A lysine on a helix stands out at this site: in the starting antibody Fv, aspartate and glutamate side chains pair with its charge while tyrosines lie against it. The target is an interleukin-8-like protein from Elasmobranchii, the sharks and rays. All structures here are modelled, and all binding effects are predictions drawn from those models, not measurements.

Target sequence: MNSKITVTVIAFFILYLSPTQCTLTIRSRVEPRCQCINYVSEPINPCRMKDIEILPISPHCSQVEVIITLKDGTKVCVDPEASWVKPMIDRLLVQN

Starting Fv: VH: EVQLVESGGVLVKPGGSLKLSCAASGFKFDVLHMSWVRQTPEKRLEWVATINNDGSYKYYTDDVKGRFTVSRDNARNNLFLQMSHLRSEDTGIYYCSRVYLGLTLDFWGRGTTLTVSS VL: DIQMTQSPTSLSVSVGETVTITCRISENINKKLAWYQQKEGKSPQLLVYAASNLEDGVPSRFSGSGSGTQYSLKINSLQSEDFGNYYCQHEKNLPLTFGGGTKVEIK

The two are predicted to dock like this:
Amino acid sequence: MNSKITVTVIAFFILYLSPTQCTLTIRSRVEPRCQCINYVSEPINPCRMKDIEILPISPHCSQVEVIITLKDGTKVCVDPEASWVKPMIDRLLVQN
Amino acid sequence: EVQLVESGGVLVKPGGSLKLSCAASGFKFDVLHMSWVRQTPEKRLEWVATINNDGSYKYYTDDVKGRFTVSRDNARNNLFLQMSHLRSEDTGIYYCSRVYLGLTLDFWGRGTTLTVSS
Amino acid sequence: DIQMTQSPTSLSVSVGETVTITCRISENINKKLAWYQQKEGKSPQLLVYAASNLEDGVPSRFSGSGSGTQYSLKINSLQSEDFGNYYCQHEKNLPLTFGGGTKVEIK
Repeated sequence: MNSKITVTVIAFFILYLSPTQCTLTIRSRVEPRCQCINYVSEPINPCRMKDIEILPISPHCSQVEVIITLKDGTKVCVDPEASWVKPMIDRLLVQN
Repeated sequence: EVQLVESGGVLVKPGGSLKLSCAASGFKFDVLHMSWVRQTPEKRLEWVATINNDGSYKYYTDDVKGRFTVSRDNARNNLFLQMSHLRSEDTGIYYCSRVYLGLTLDFWGRGTTLTVSS
Repeated sequence: DIQMTQSPTSLSVSVGETVTITCRISENINKKLAWYQQKEGKSPQLLVYAASNLEDGVPSRFSGSGSGTQYSLKINSLQSEDFGNYYCQHEKNLPLTFGGGTKVEIK
């Protein structure tokens, strides 16, 4: 089974939810300027998330930004160094 | 598992040129920045260069501007450092490192040793 | 460039002792600080990011703390595998800079 695409999204379970119940993708896009104004401080249930976008630093934005699109289409920014964020991102970055 | 394997470090005379390579595996290489960091013989760590995920932005420490070029090949998961006009103070162990979100160097390769000596 | 002053430069300690390493920074870095361990002959490994978050797999005897311009790494009940060099690094912006290092030796 080639899992490079279909399993690059791993839903994580804190209170125990099956990984197969939550599909989440991670990708990066380059933007010339900072996109985030406000940040959500509370952990978000991965099962509410649809996509995670990583926006790298650029000449016009000296900070990395993490934007989460929720299943209802809402976009929120989170602190990439929050203690709940890095473990989730690390699991999504795994590649076979 | 994340792996970073550097290669290409050798003895070079001052003024010489050399290209270092870093083979990456075990993660989505094209999502993250990559960096080069060197360690001097005195064990000081010095940041050398950072390249963003798609290679569109490159950043260098002042000492190496105009002499070093960082590049990446995302199709083959390789990071490179092209060096020219090498000086004795460029001597050290060169690590490639993965840049996690917020400029943390969360994984380091094994290093490759460059010696610049007459 | 953001200057990083790390102290002490070296420590001789016994297994079981508690060690504190301090990093002083030339400007407020708002907890954007990482700590690395480098064992003899090995590459650096991340211990702490964002001043106080332990990287996965790092023993709980390590802890980071601090804010503003002063940060510390603490090793409670030091083990024989903990000897080596320790470095702080700010994560605020490019260029990145590192502390000068702390050598921790077993007495």

Numbering is sequential along each chain. Antibody residues carry VH or VL, and all others, such as that lysine, Lys86, belong to the target. Each candidate is built on and compared with the template, the best design so far.

The first candidate is VH p.Leu103Arg, in CDR-H3, where the leucine only grazes Ile57. Predicted binding is stronger, and this becomes the template. The arginine hydrogen bonds to the Ser62 backbone, so a long polar side chain probably makes better use of the position.

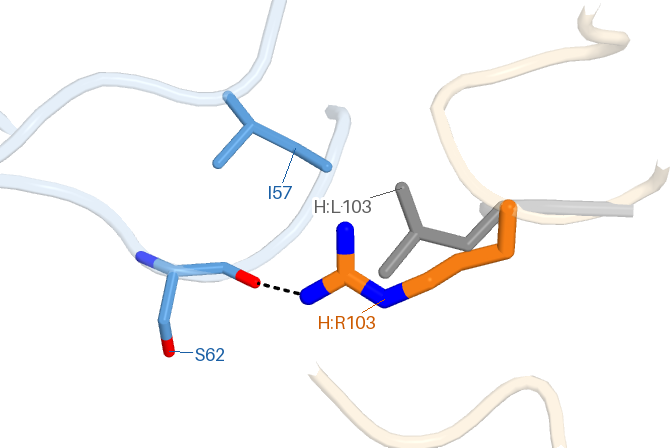
VH p.Leu103Arg with target Ile57 and Ser62; close-ups show the old side chain in gray, the new in orange and the target in blue. Here and below, any dashes link polar atoms that lie close in one sampled model; a bond that most other predictions lack is treated as absent in the text.

VH p.Tyr57Phe and VL p.Tyr49Asp replace tyrosines that rest against Ser58 and Pro59, and against Lys86, respectively. The predicted effect is strongly negative. The phenylalanine meets Val30 and Pro59, while the aspartate gives up Lys86 and sits near the like-charged Glu81. Repulsion is a plausible cause, though the mutations are not separated.

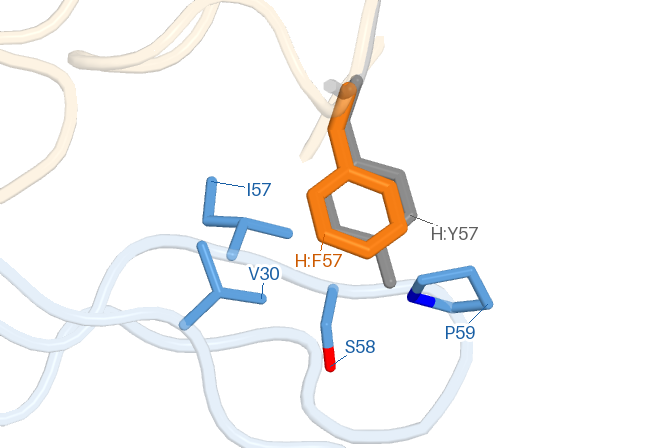
VH p.Tyr57Phe with target Val30, Ile57, Ser58 and Pro59.

VH p.Tyr57Val removes the ring from Ser58 and Pro59. Predicted binding is essentially unchanged, and the template stays. The valine merely brushes Ile57, suggesting that the ring contributes little.

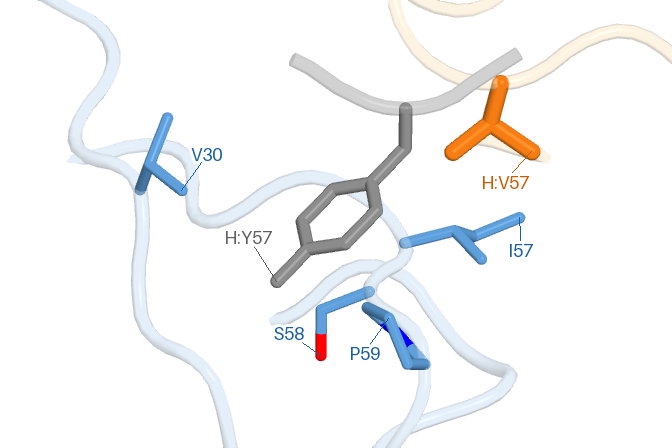
VH p.Tyr57Val with target Val30, Ile57, Ser58 and Pro59.

The next candidate combines VH p.Lys28Trp, VH p.Asp54Asn and VL p.Asn53Lys. VH Lys28 lies against Leu93 and bonds to it backbone to backbone, VH Asp54 skims Val30, and VL Asn53 bonds to the Glu81 backbone and touches Ser83. Predicted binding is much weaker. The model cannot place this Fv reliably, so contacts offer no explanation.

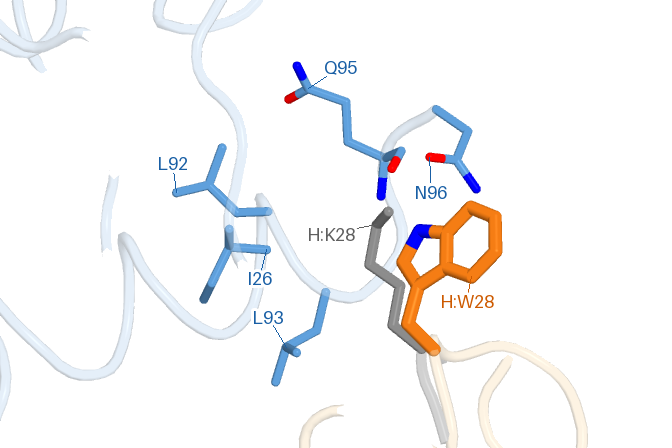
VH p.Lys28Trp, overlaid on the template's pose, with target Ile26, Leu92, Leu93, Gln95 and Asn96.

VH p.Asn52Ser, at a faint contact with Pro56, comes with VL p.Asn53Phe and VL p.Glu55Tyr, where the old residues bond to the Glu81 backbone and form a salt bridge with Lys86. The predicted effect is negative. The pose shifts, leaving the serine just reaching Val30, the phenylalanine just reaching Glu81 and the tyrosine without a lasting partner. The lost polar bonds may be responsible.

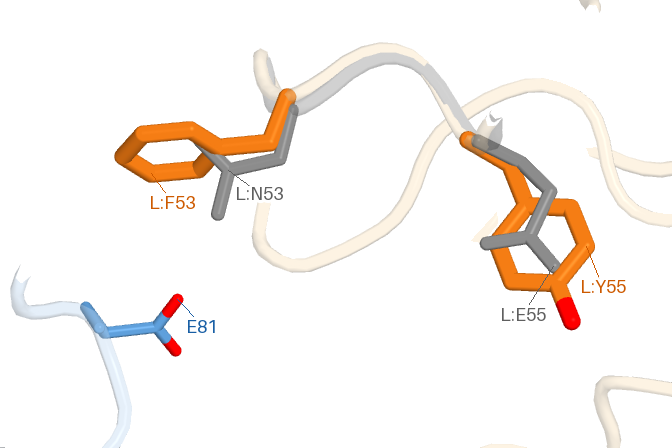
VL p.Asn53Phe and VL p.Glu55Tyr with target Glu81, the template overlaid on the candidate's pose.

VH p.Gly26Ile adds a side chain in CDR-H1, where the glycine lightly touches Val94. The predicted effect is neutral. The isoleucine only skims Leu93 and Val94, apparently finding no pocket to fill.

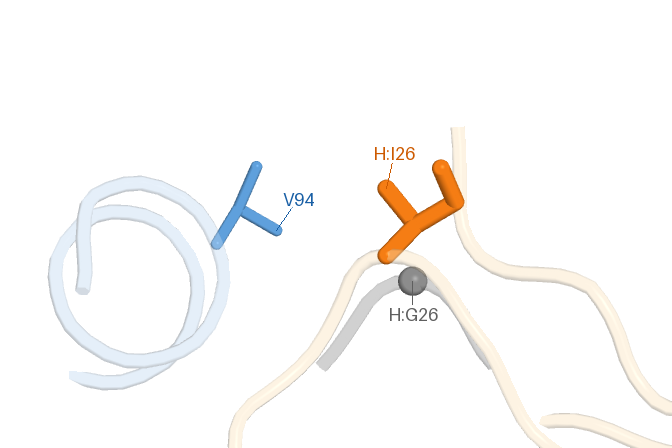
VH p.Gly26Ile with target Val94.

VH p.Asn53Glu, VH p.Tyr59Trp and VH p.Tyr100Ala arrive together. The asparagine bonds to Ser28, and VH Tyr59 grazes Ile57 and Ser58. VH Tyr100 lies against Lys86 and Ile89 and bonds to the Pro80 and Lys86 backbones. Predicted binding is weaker. The glutamate keeps the Ser28 bond and the tryptophan stays peripheral, but the alanine scarcely reaches Lys86, making the missing ring the likeliest cause.

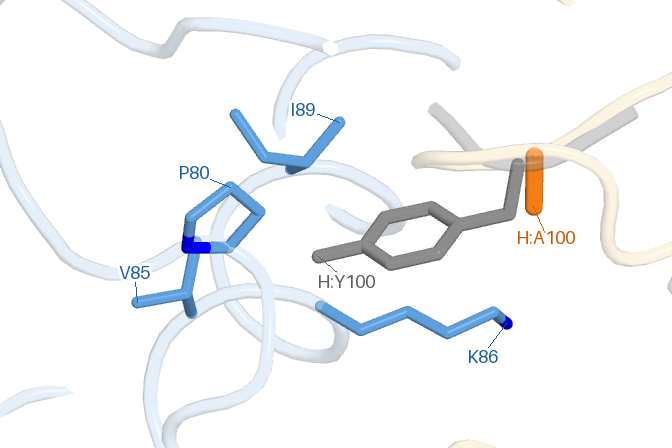
VH p.Tyr100Ala with target Pro80, Val85, Lys86 and Ile89.

VH p.Val31Thr puts a hydroxyl in place of a methyl on a residue nestled against Ile26 and Leu93. On its own, it has a negative predicted effect. The threonine makes only slight contact with Arg27, Ser28 and Leu93, which suggests that this patch prefers a nonpolar partner.

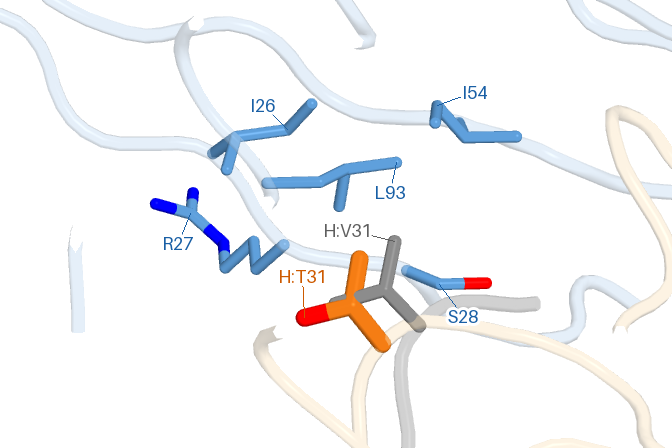
VH p.Val31Thr with target Ile26, Arg27, Ser28, Ile54 and Leu93.

VH p.Gly26Ile returns beside Val94, now with VH p.Arg98Phe. The arginine forms a salt bridge with Asp90, although it is also near the like-charged Lys86. Predicted binding weakens. The isoleucine brushes Leu93 and the phenylalanine finds no steady contact. Since the isoleucine alone is neutral, the lost bridge is the probable cost.

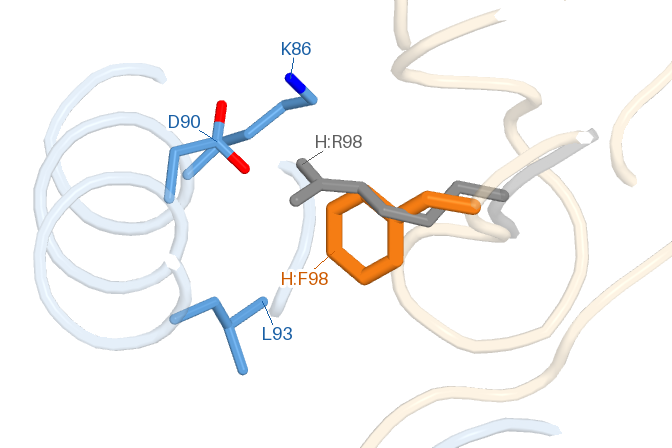
VH p.Arg98Phe with target Lys86, Asp90 and Leu93.

VH p.Gly26Ala and VH p.Val31Phe alter the glycine by Val94 and the valine against Ile26 and Leu93. The predicted effect is positive, and both enter the template. The alanine bonds backbone to backbone with Gln95, and the phenylalanine spreads across Ile26, Arg27, Ser28 and Leu93. Wider coverage of the hydrophobic patch may help, but either mutation could account for the gain.

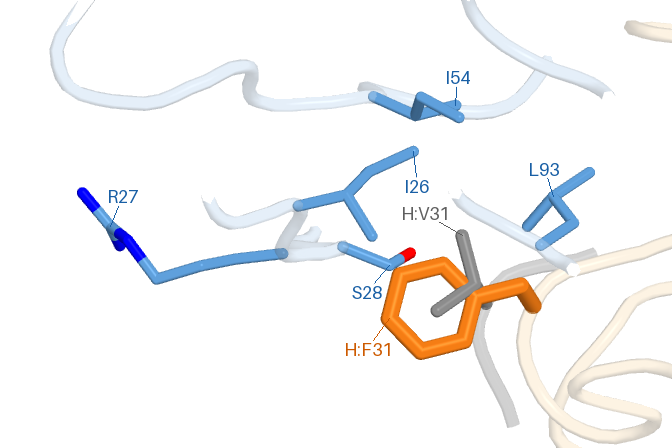
VH p.Val31Phe with target Ile26, Arg27, Ser28, Ile54 and Leu93.

VH p.Phe27Leu shrinks a residue in light contact with Leu93, Val94 and Gln95. Predicted binding comes out weaker. The leucine still grazes Leu93 and Gln95, but neighboring VH Lys28 loses Ile26, so the ring may help shape CDR-H1 in this template.

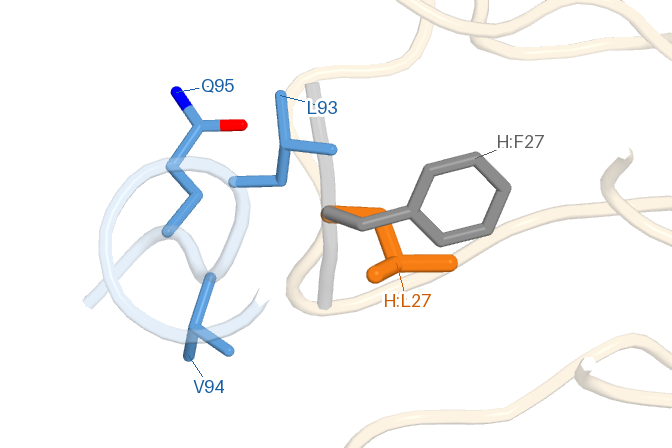
VH p.Phe27Leu with target Leu93, Val94 and Gln95.

The same VH p.Phe27Leu is then joined by VH p.Ser56Glu and VH p.Thr104Tyr, at positions with no steady target contact. The predicted effect is strongly negative. The glutamate brushes Val30, and Glu81 gains a hydrogen bond from the tyrosine and a salt bridge from VH Arg103. However, VH Lys28 loses Ile26, VH Phe31 loses Ser28 and VH His33 loses Ile57. This loosening of CDR-H1 may outweigh the gains.

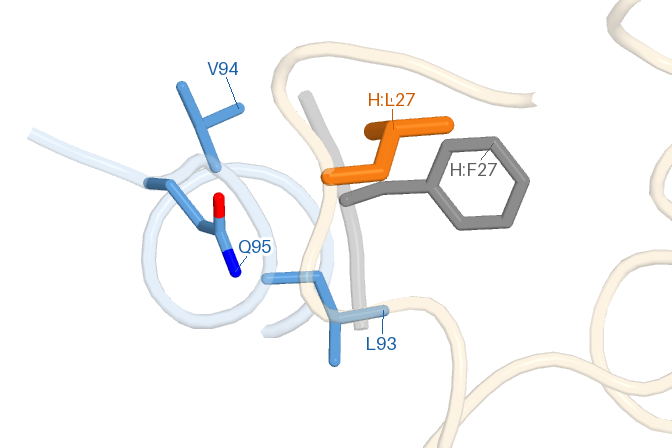
VH p.Phe27Leu with target Leu93, Val94 and Gln95.

VH p.Thr104Tyr, at that unengaged threonine, is next paired with VL p.Glu55Asn, where the glutamate bridges to Lys86 near Asp90. Predicted binding is weaker. The tyrosine and VH Arg103 engage Glu81 again, but the asparagine offers Lys86 only a hydrogen bond, probably a poor substitute for a charged partner.

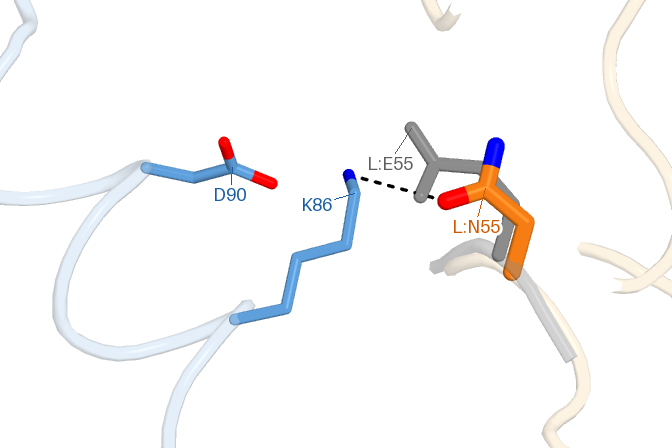
VL p.Glu55Asn with target Lys86 and Asp90.

Another candidate carries VH p.Tyr57Val, VH p.Val99Ile and VL p.Leu94Gly. The tyrosine rests on Pro59, and the other two residues have no steady contact. Predicted binding is stronger, so all three carry forward. The valine now fits against Ile57, Ser58 and Pro59, and VH Asn52 bonds to the Ile57 backbone, while the isoleucine and glycine stay unengaged. CDR-H2 seems to sit closer, but the valine alone was neutral on an earlier template, so the credit cannot be assigned.

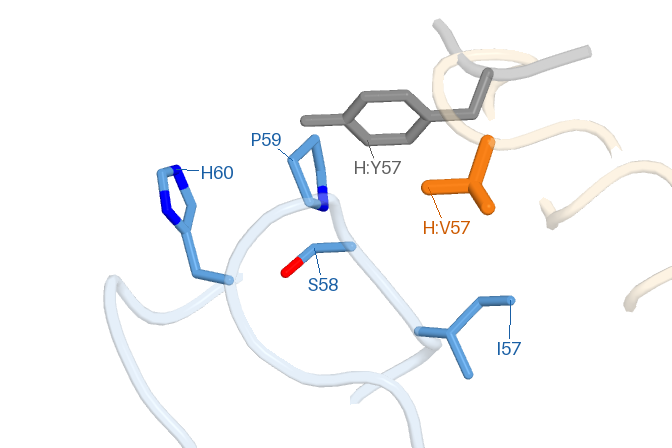
VH p.Tyr57Val with target Ile57, Ser58, Pro59 and His60.

VH p.Phe31Ile, VH p.Gly102Thr and VL p.Ala50Val replace the ring spanning Ile26, Arg27, Ser28 and Leu93, a glycine skimming Val64 and an alanine skimming Glu81. Predicted binding is far weaker. The isoleucine trades Ser28 for Ile54, the threonine meets Pro80 and Glu81, and the valine also presses on Glu81. Meanwhile VH Lys28 loses its bonds to the Leu92 and Val94 backbones. Crowding near Glu81 or the missing ring could explain this.

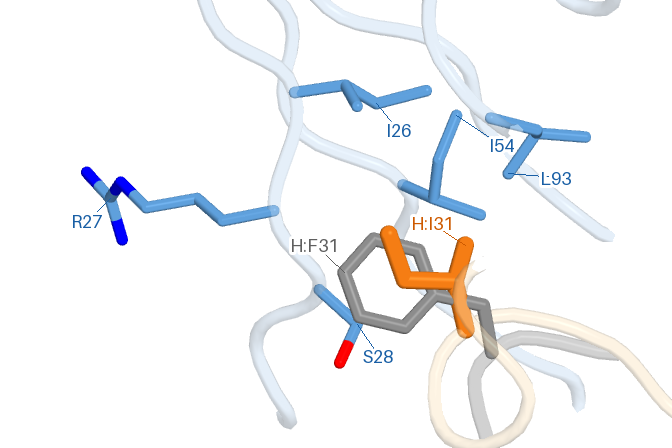
VH p.Phe31Ile with target Ile26, Arg27, Ser28, Ile54 and Leu93.

VH p.Asn52Gly, VH p.Asn53Arg and VH p.Val57Tyr rework CDR-H2, whose old residues respectively bond to the Ile57 backbone, touch Pro56 and lie along Ile57 to Pro59. The predicted effect is negative. The arginine bonds to Ser28, but the glycine makes no lasting contact and the tyrosine keeps only Pro59. VH His33 and VH Tyr59 also leave Ile57, so release of that target loop is the likely cost.

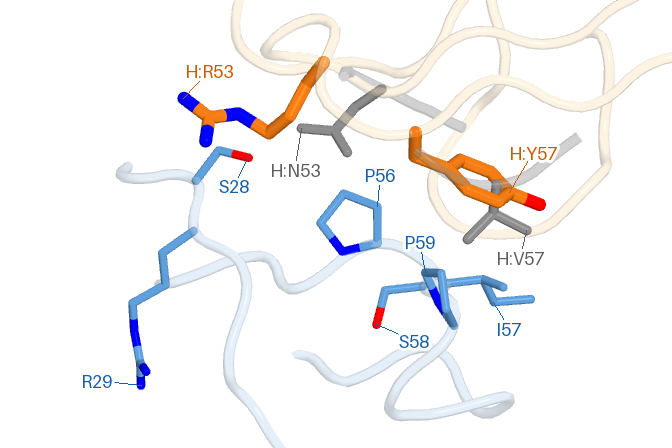
VH p.Asn53Arg and VH p.Val57Tyr with target Ser28, Arg29, Pro56, Ile57, Ser58 and Pro59.

VH p.Phe27Leu, VH p.Ser56Glu and VH p.Thr104Tyr recur on the current template. Here the phenylalanine grazes Leu93 to Gln95, the serine grazes Pro59 and the threonine bonds to Glu81. The predicted effect is positive, and the mutations are kept. The leucine remains marginal, the glutamate lies against Pro59, and the tyrosine both bonds to and covers Glu81. The same set was strongly unfavorable before, so the intervening mutations evidently matter, perhaps because VH Val57 lets the glutamate settle beside Pro59.

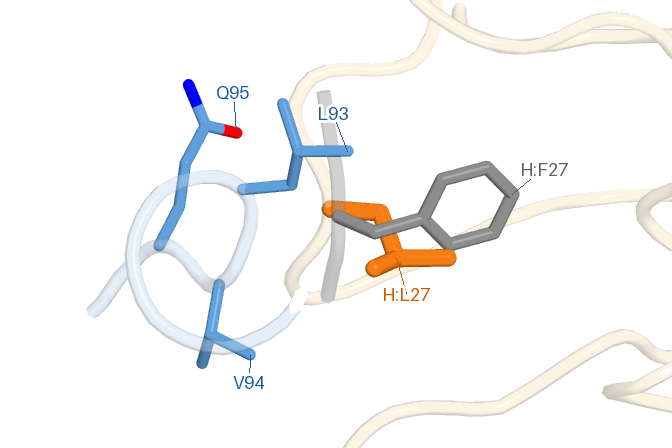
VH p.Phe27Leu with target Leu93, Val94 and Gln95.

That candidate is the best overall, with a confidently modelled interface and much stronger predicted binding than the starting Fv.

Final Fv: VH: EVQLVESGGVLVKPGGSLKLSCAASALKFDFLHMSWVRQTPEKRLEWVATINNDGEVKYYTDDVKGRFTVSRDNARNNLFLQMSHLRSEDTGIYYCSRIYLGRYLDFWGRGTTLTVSS VL: DIQMTQSPTSLSVSVGETVTITCRISENINKKLAWYQQKEGKSPQLLVYAASNLEDGVPSRFSGSGSGTQYSLKINSLQSEDFGNYYCQHEKNGPLTFGGGTKVEIK

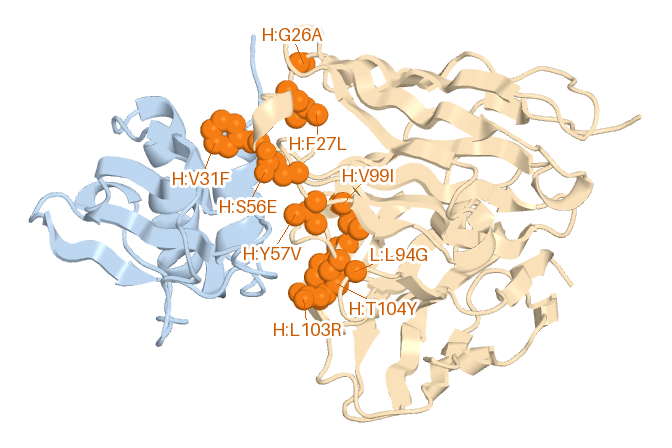
The final complex, with the target in pale blue, the Fv in pale orange and side chains that differ from the start as orange spheres.

Against this target, the predictions favor matched charges at the helix: acidic VL Glu55 and VH Asp106 for Lys86, and basic VH Arg98 for Asp90. They also favor tyrosines against Lys86, at VH 100 and VL 49. The patch around Ile26 and Leu93 suits a nonpolar side chain at VH 31, with phenylalanine in the best design, while VH Ala26 and VH Lys28 supply backbone bonds nearby. The Pro56 to Pro59 loop suits a hydrogen-bonding VH Asn52 and, in the right context, a compact VH Val57. Glu81 accepts hydrogen bond donors and positive charge from VH Tyr104 and VH Arg103, though these contacts alone do not ensure a predicted gain.

The predictions disfavor a polar residue at VH 31 and, on evidence from combined mutations, removing the salt bridges or VH Tyr100, placing an acid near Glu81, or enlarging VH 102 and VL 50 beside it. A set of mutations that is unfavorable on one template can still be favorable on another.